# Design review: a minibinder against RimM

The target was ribosome maturation factor RimM from Flavobacteriales.

Target sequence: MQKQDCYLLGTITKAIGYKGELNLFLDTDEPETYQNLESIFVEQHGLLVPFFLKKAELHRGNHLRILIEDCPEPERMIGRQVFLPLSTLPALEGNKFYYHEIIGFDVIVDGEKIGTAKEVRDTTAQDLLVVQTNDGKEILIPLIDEWLQEVNRAEKSISFNLPEGFLAVFE

Starting binder sequence: MKIPKMSPEGLVFLAELLEMLADGASKKEVLKRIKNVKDPEENKNAIEWMKELLAFKKGSRFPH

In silico complex, binder last:
Amino acid sequence: MQKQDCYLLGTITKAIGYKGELNLFLDTDEPETYQNLESIFVEQHGLLVPFFLKKAELHRGNHLRILIEDCPEPERMIGRQVFLPLSTLPALEGNKFYYHEIIGFDVIVDGEKIGTAKEVRDTTAQDLLVVQTNDGKEILIPLIDEWLQEVNRAEKSISFNLPEGFLAVFE
Amino acid sequence: MKIPKMSPEGLVFLAELLEMLADGASKKEVLKRIKNVKDPEENKNAIEWMKELLAFKKGSRFPH
């Protein structure tokens, strides 16, 4: 499993007791989703290594108590980052979306495809959607709620309301 | 932030500022470019819009 196909779930922070249980701090707004988690990837030397869990029990404040199957030295996991496949993320609906979700979507303005969502670029001010056009140009659309019209997952398209004349500037 | 009404010159300047940000420009560098614009009145709406964008940290963010 490549790291680009996964998301960071959290970090193993400490050992609990003497029977190999560990605390996994969940970096999520929905920790309940991970109660009874059955497997994880742990980063080791830049690689993601799969482990099965014998136990995953959610405790107060985003703390998941885990017991890793076939882990003779569980204390060596402390401080390591834990990942899950992107496919395990909770589905989002409406105009909420994960940035990775819309890569490759058709970008629609005034009912017409203007290009394909190439990447989201994090900047000092505002995240920008980079749109790749068929003629080799790139269009920069700020990801602002007021400019977003619709995310259509069935058609794999994302549409925007842009200032009049905005597109012509990128020609 | 509202969809701004801008002149064609203002839209060209706005696109230039967005390209600077996409290329990794700092807030200070963008503000310096704004300060040196040839016709600040013609670009007033682009400047005001960009200044508002620079003044606020990323607050309305979609999940990564």
């Amino acid at each position: 499993m490549q790291k680009q196909d996964c998301y960071l779930l959290g970090t193993i922070t400490k050992a609990i007791g003497y029977k190999g249980e560990l605390n996994l701090f969940l970096d999520t707004d929905e920790p309940e989703t991970y109660q009874n988690l059955e497997s994880i990837f742990v980063e080791q030397h830049g690689l993601l290594v799969p482990f099965f869990l014998k136990k995953a029990e959610l405790h107060r404040g985003n703390h998941l108590r885990i017991l890793i199957e076939d882990c003779p030295e569980p204390e060596r996991m402390i401080g390591r980052q834990v990942f899950l496949p992107l496919s395990t993320l909770p589905a989002l609906e409406g105009n909420k979306f994960y940035y990775h979700e819309i890569i490759g979507f058709d970008v629609i303005v005034d009912g017409e495809k203007i290009g394909t969502a190439k990447e989201v670029r994090d900047t000092t001010a505002q995240d920008l959607l980079v749109v790749q056009t068929n003629d080799g140009k790139e269009i920069l659309i700020p990801l602002i709620d007021e400019w977003l019209q619709e995310v259509n997952r069935a058609e794999k398209s994302i549409s925007f309301n842009l200032p009049e004349g905005f597109l012509a500037v990128f020609e | 932030m509202k969809i701004p009404k801008m002149s064609p010159e203002g839209l060209v300047f706005l696109a230039e500022l967005l390209e600077m940000l996409a290329d990794g420009a700092s807030k200070k560098e963008v503000l310096k470019r704004i300060k040196n614009v040839k016709d600040p009145e013609e670009n007033k709406n682009a400047i005001e819009w960009m200044k508002e964008l620079l003044a606020f940290k990323k607050g309305s963010r979609f999940p990564h």

Every structure and outcome here reflects a computed view of the interface, and none was measured in a laboratory.

## The first helix and the loops

Step 1 was R61K, and the predicted verdict was essentially unchanged binding. In the binder's C-terminal loop, R61 had only grazed target Y99 and D127, and lysine found no lasting partner. Little seemed to be at stake in this pose, and the starting design remained the parent sequence.

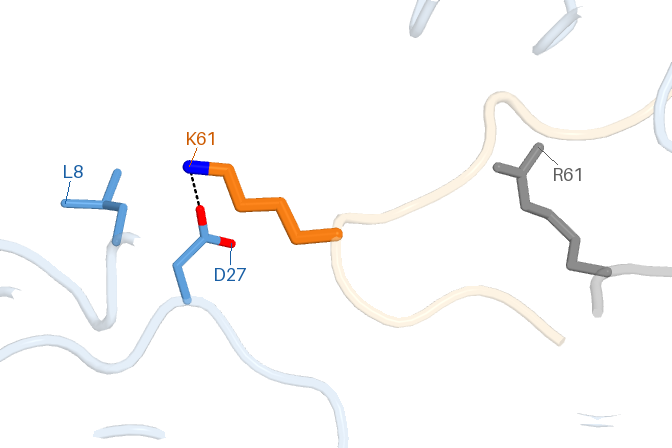
R61K with target L8 and D27, the old binder overlaid on the new pose; the old side chain is gray, the new one orange and target residues blue. Throughout, dashed lines are the polar contacts of just the one model drawn; some don't hold up in repeat predictions, and the text doesn't count them.

In step 2, the A22E variant was predicted to keep about the affinity of the parent sequence. On helix 1, glutamate retained alanine's contact with target L140 and added a salt bridge to target R121. It also sat near the like charge of target E138, while binder K58 lost its hydrogen bond to the target T123 backbone. These effects may have cancelled, and the mutation was not kept.

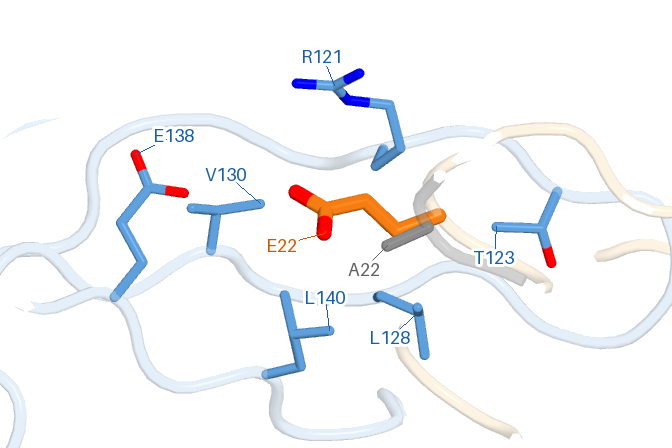
A22E among target R121, E138 and L140.

Within the binder, the L11V/L21Y change of step 3 sharply decreased predicted affinity. Both leucines belonged to helix 1, with L11 against target G165 and F166 and L21 against target T123 and A125. The variant could not be placed reliably and was dropped. Lost reach at 11 or excess bulk at 21 could have been responsible.

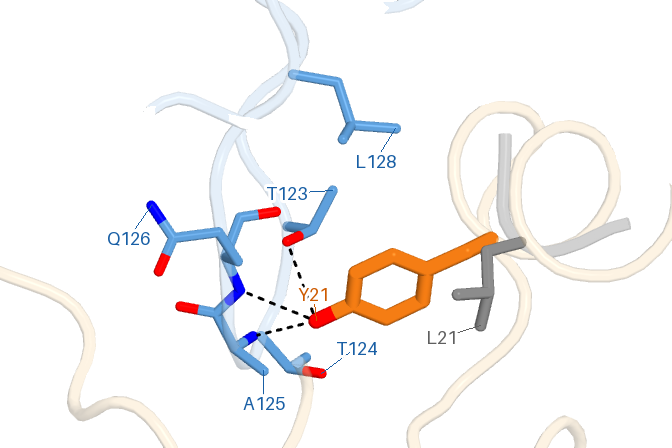
L21Y beside target T123 to Q126 and L128.

Modelled affinity after S26P, step 4, stood roughly level with that of the parent sequence. Serine and proline alike only brushed target T124 from the loop after helix 1, suggesting a peripheral site that tolerated a stiffer backbone. Serine stayed.

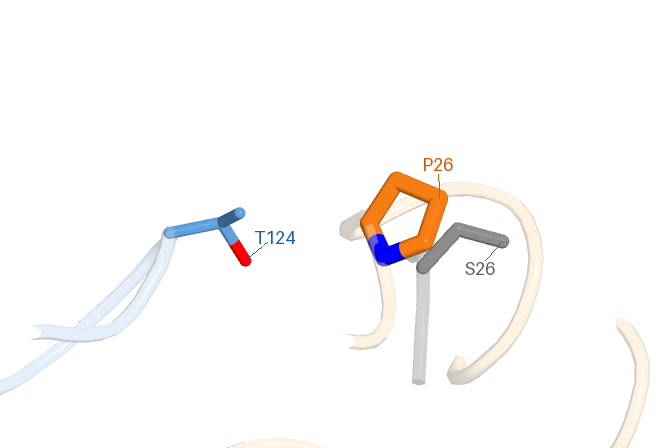
S26P next to target T124.

For step 5, the model estimated that A15M did not appreciably change binding. Alanine on helix 1 had touched target V169 and F170, and the longer methionine also reached F166. Binder L18 lost its own contact with that ring, so one nonpolar contact may simply have replaced another. The mutation was not carried forward.

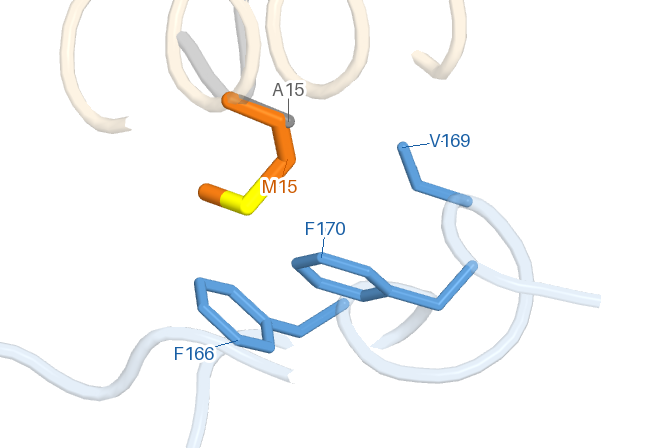
A15M facing target F166, V169 and F170.

## The N-terminal loop and the target surface around F166

Step 6 was I3M/V12K, and the predicted verdict was improved binding. In the binder's N-terminal loop, I3 had rested on target W147, N161 and P163, whereas M3 lay along E164, G165 and F166. On helix 1, V12 had touched target V169, but K12 held no consistent contact.

The binder also settled differently. Its L14 met target V169, L18 met target F170, and D23 formed a salt bridge with target R121, while A15 left target V169 and L53 left target Q126. Flexible methionine may have suited the new surface, or lysine may have favored the shift by preferring solvent, but neither was tested alone. The double mutant became the parent sequence.

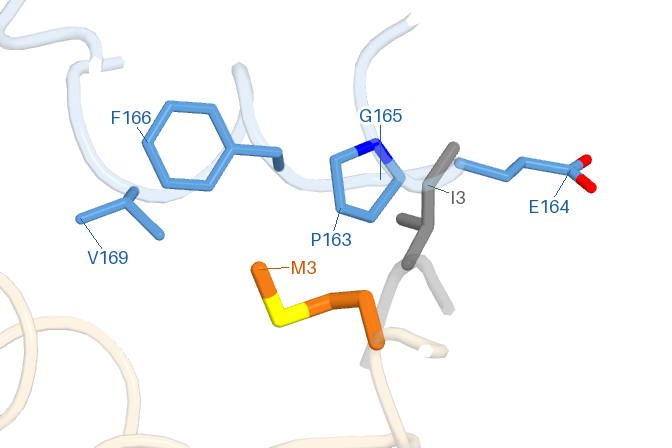
I3M near target P163 to F166 and V169, with the old binder overlaid on the new pose.

In step 7, the L18I/K58A variant was predicted to lose affinity. On helix 1, isoleucine kept leucine's contacts with target F166 and F170 and added L140. In the C-terminal loop, alanine gave up lysine's salt bridges to target D122 and D127 and its hydrogen bond to the T123 backbone. Losing that charge pairing was a plausible cause, although isoleucine may have contributed. Neither mutation was kept.

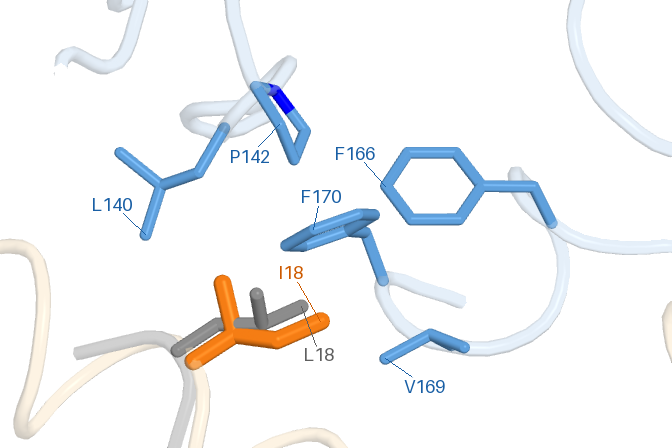
L18I among target L140, P142, F166 and F170.

Within the binder, the L18V change of step 8 greatly decreased predicted affinity. Valine touched target L140 and F170 but no longer reached F166. This single mutation suggested that the hydrophobic patch needed leucine's length, and valine's lower helix propensity may have added to the cost. L18 stayed.

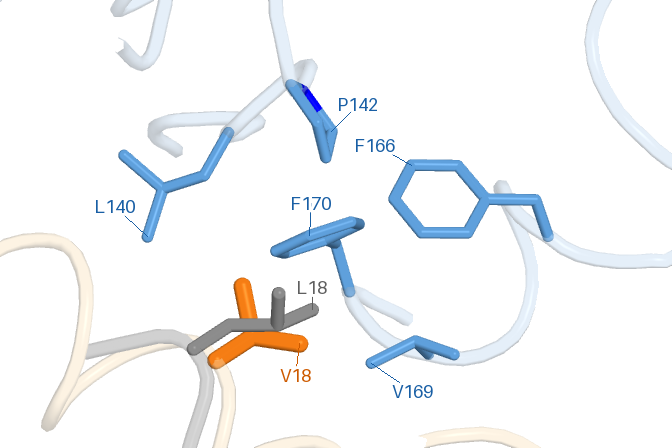
L18V among target L140, P142, F166 and F170.

Modelled affinity after M3I/P63H, step 9, stood below that of the parent sequence. Isoleucine returned to target W147, N161 and P163, and the binder moved, separating its L14 from target V169 and its L18 from target F170. In the C-terminal loop, P63 had only skimmed target Y98 and Y99, whereas histidine contacted L92 and Y98 and made backbone hydrogen bonds with F97 and Y99. Since the tail gained contacts, the reversion at position 3 seemed the likelier cause, though it was not isolated. The pair was dropped.

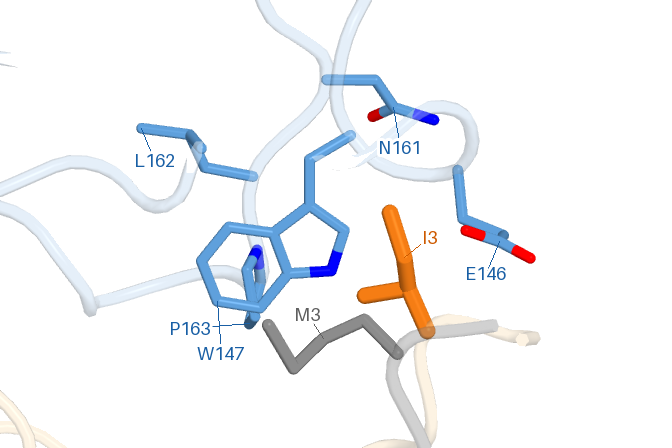
M3I near target W147, N161 and P163, with the old binder overlaid on the new pose.

For step 10, the model estimated that M3I/L11F greatly diminished binding. Isoleucine touched only target P163, in place of methionine's E164 to F166. On helix 1, phenylalanine met target V169 as leucine had, gaining no new partner for its bulk. The result was again compatible with a preference for M3, but the two effects could not be separated, and the parent sequence stood.

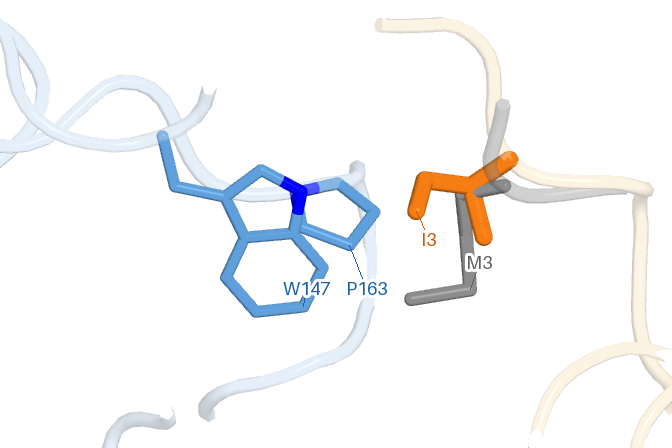
M3I beside target W147 and P163, with the old binder overlaid on the new pose.

## The target surface around A125 and P142

Step 11 was L53M/R61H, and the predicted verdict was reduced binding. On helix 3, methionine kept leucine's contact with target P142 and added I144. In this parent sequence, unlike the starting design, binder R61 lay against target Y99 and formed a salt bridge with D145. The shorter, mostly neutral histidine sustained neither interaction, which may explain the decline, although methionine was not tested alone. Both mutations were discarded.

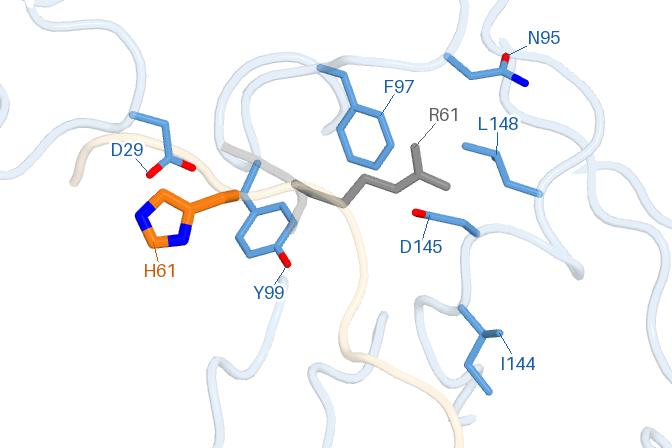
R61H with target F97, Y99, I144 and D145.

In step 12, the L18Y/P63N variant was predicted to lose much of its affinity. Binder L18 had nestled against target F166 and F170, while P63 had made only glancing contact with target Y98 and Y99. No dependable arrangement emerged for the variant, so its contacts offered no explanation. A large ring with a polar hydroxyl may have fitted poorly at 18. The pair was not kept.

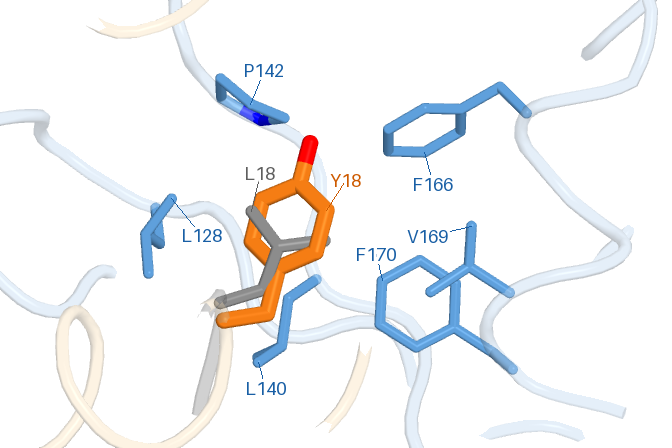
L18Y among target L128, L140, F166 and F170.

Within the binder, the L21W/A22L change of step 13 steeply decreased predicted affinity. Near the end of helix 1, L21 had lightly touched target T123, A125 and L128, and A22 had sat against target L140 with a backbone hydrogen bond to R121. The variant's placement was too uncertain to interpret, and it was dropped. Enlarging both neighbors may have crowded the site, although step 2 had shown that position 22 could accept a longer side chain in the earlier pose.

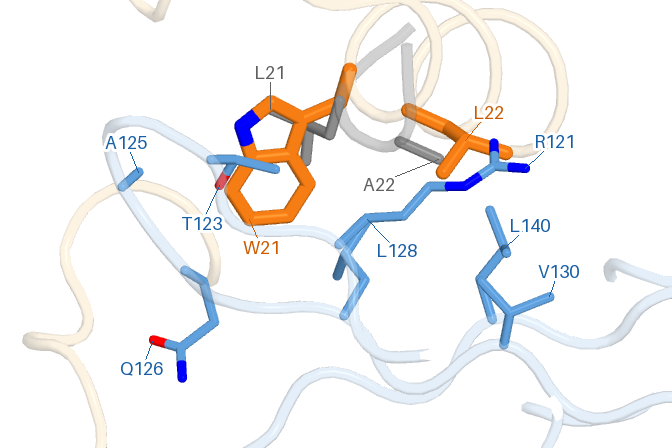
L21W and A22L near target R121, T123, A125, L128 and L140.

Modelled affinity after L53F, step 14, stood above that of the parent sequence. From helix 3, leucine had reached only target P142, whereas phenylalanine spanned A125, Q126 and P142. Binder A15, L21 and K27 also gained contacts with target V169, T123 and T124, respectively, while binder M1 left target W147. The broad ring probably filled the space between the target's loop and strand more completely. L53F joined I3M/V12K in the parent sequence.

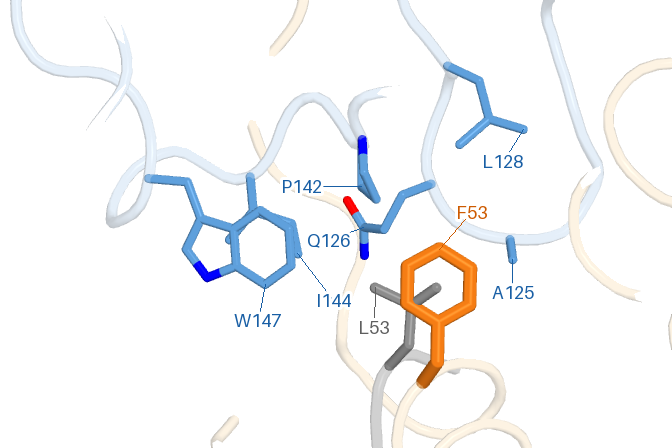
L53F among target A125, Q126, P142 and I144.

## The terminal loops and the third helix

For step 15, the model estimated that K58Y strongly diminished binding. The loop lysine had formed salt bridges with target D122 and D127, hydrogen-bonded to the T123 backbone and lain along A125 and Q126. Tyrosine touched only target I144, and the backbone hydrogen bonds from binder A22 and K57 to target R121 and Q126 also disappeared. Consistent with step 7, this acidic site appeared to need a positive charge. K58 stayed.

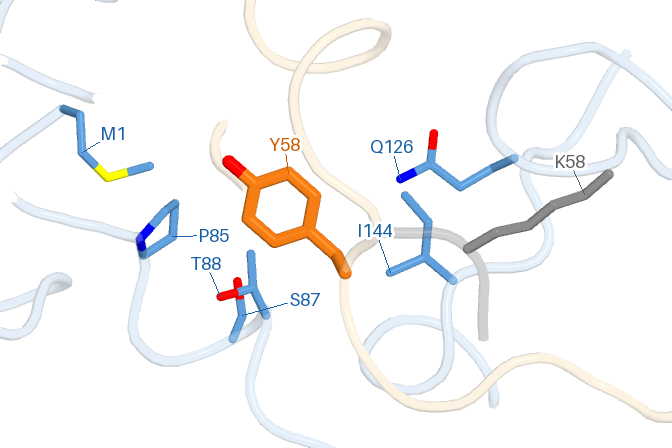
K58Y with target Q126 and I144, the old binder overlaid on the new pose.

Step 16 was P63M, and the predicted verdict was little change in binding. Proline had by now rested on target Y99, while methionine contacted L92, F97 and Y98 and paired its backbone with F97 and Y99. Replacing proline freed a backbone amide for such bonding, but binder R61 lost its hold on target Y99 and L143, perhaps offsetting the gain. The mutation was not adopted.

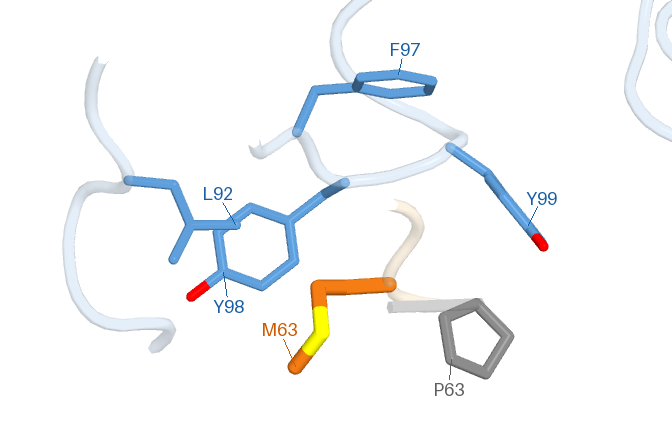
P63M beside target L92, F97, Y98 and Y99.

In step 17, the M1L/G59N variant was predicted to keep roughly the affinity of the parent sequence. Both loop positions had been marginal, with M1 near target W147 and P163 and G59 near target Q126 and D145. Leucine settled on W147, and asparagine hydrogen-bonded to D145 and, through its backbone, to Q126. Binder F56 and R61 meanwhile lost hydrogen bonds to target Q126 and L143, suggesting an even trade. The parent sequence was retained.

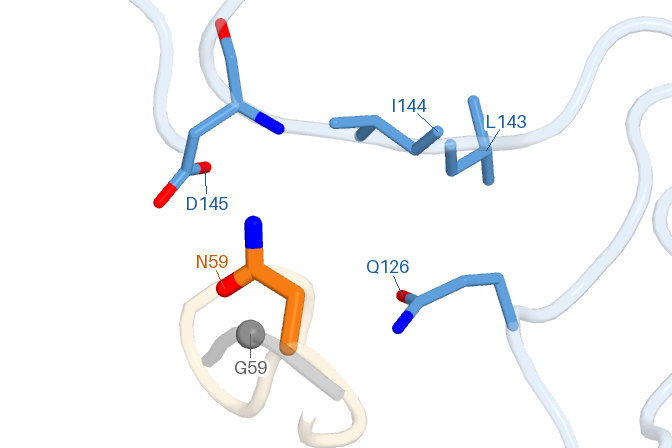
G59N near target Q126, L143, I144 and D145.

Within the binder, the F53K change of step 18 greatly decreased predicted affinity. Lysine kept the contact with target A125 but lost Q126 and P142. The binder also repositioned, its M3 moving from target G165 and F166 to W147. A slender, charged side chain was probably a poor substitute for a ring against target P142, and F53 stayed.

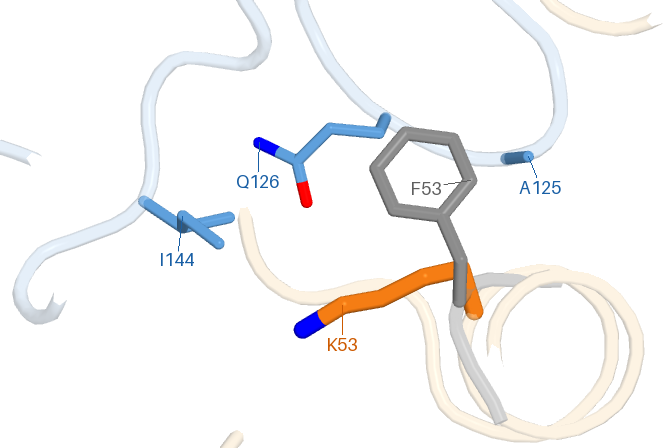
F53K with target A125, Q126 and I144, the old binder overlaid on the new pose.

## The interface as a whole

The best design in the series carried I3M/V12K/L53F. It was predicted to bind far better than the starting design, and its interface was modelled with confidence.

Best binder sequence: MKMPKMSPEGLKFLAELLEMLADGASKKEVLKRIKNVKDPEENKNAIEWMKEFLAFKKGSRFPH

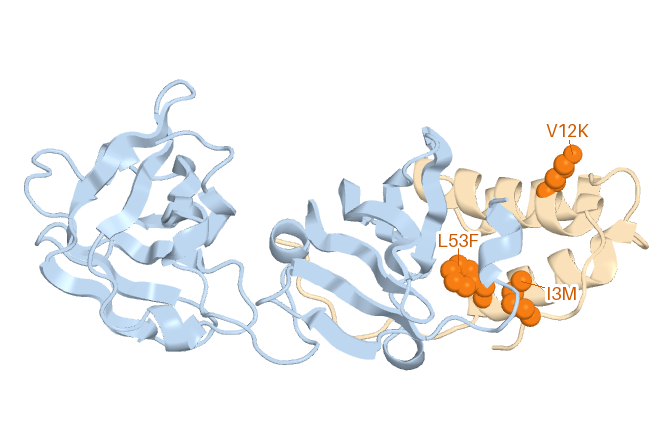
The whole final complex, with the target pale blue, the binder pale orange and the side chains that differ from the start as orange spheres.

The predictions favored a nonpolar helix 1 face against target F166 and V169, formed by binder L11, L14, A15 and L18. Leucine at 18 had the clearest support, since valine alone was very costly. On helix 3, they favored phenylalanine at 53 across target A125, Q126 and P142, near W49, which lay on target W147 and F166 and was never varied. They also favored methionine at 3 with lysine at 12, supported as a pair.

Among polar contacts, the predictions favored lysine at binder position 58 for target D122 and D127 and, less certainly, arginine at 61 for target D145. Binder D23 supplied an opposite charge for target R121 but was not tested.

The predictions argued against shortening binder L18, placing lysine at 53 or removing the charge at 58. Larger aromatic residues at 11, 18 and 21 also fared poorly, though always alongside another mutation. Extra contacts from positions 1, 15, 22, 59 and 63 brought no predicted gain, and in each case contacts were lost elsewhere.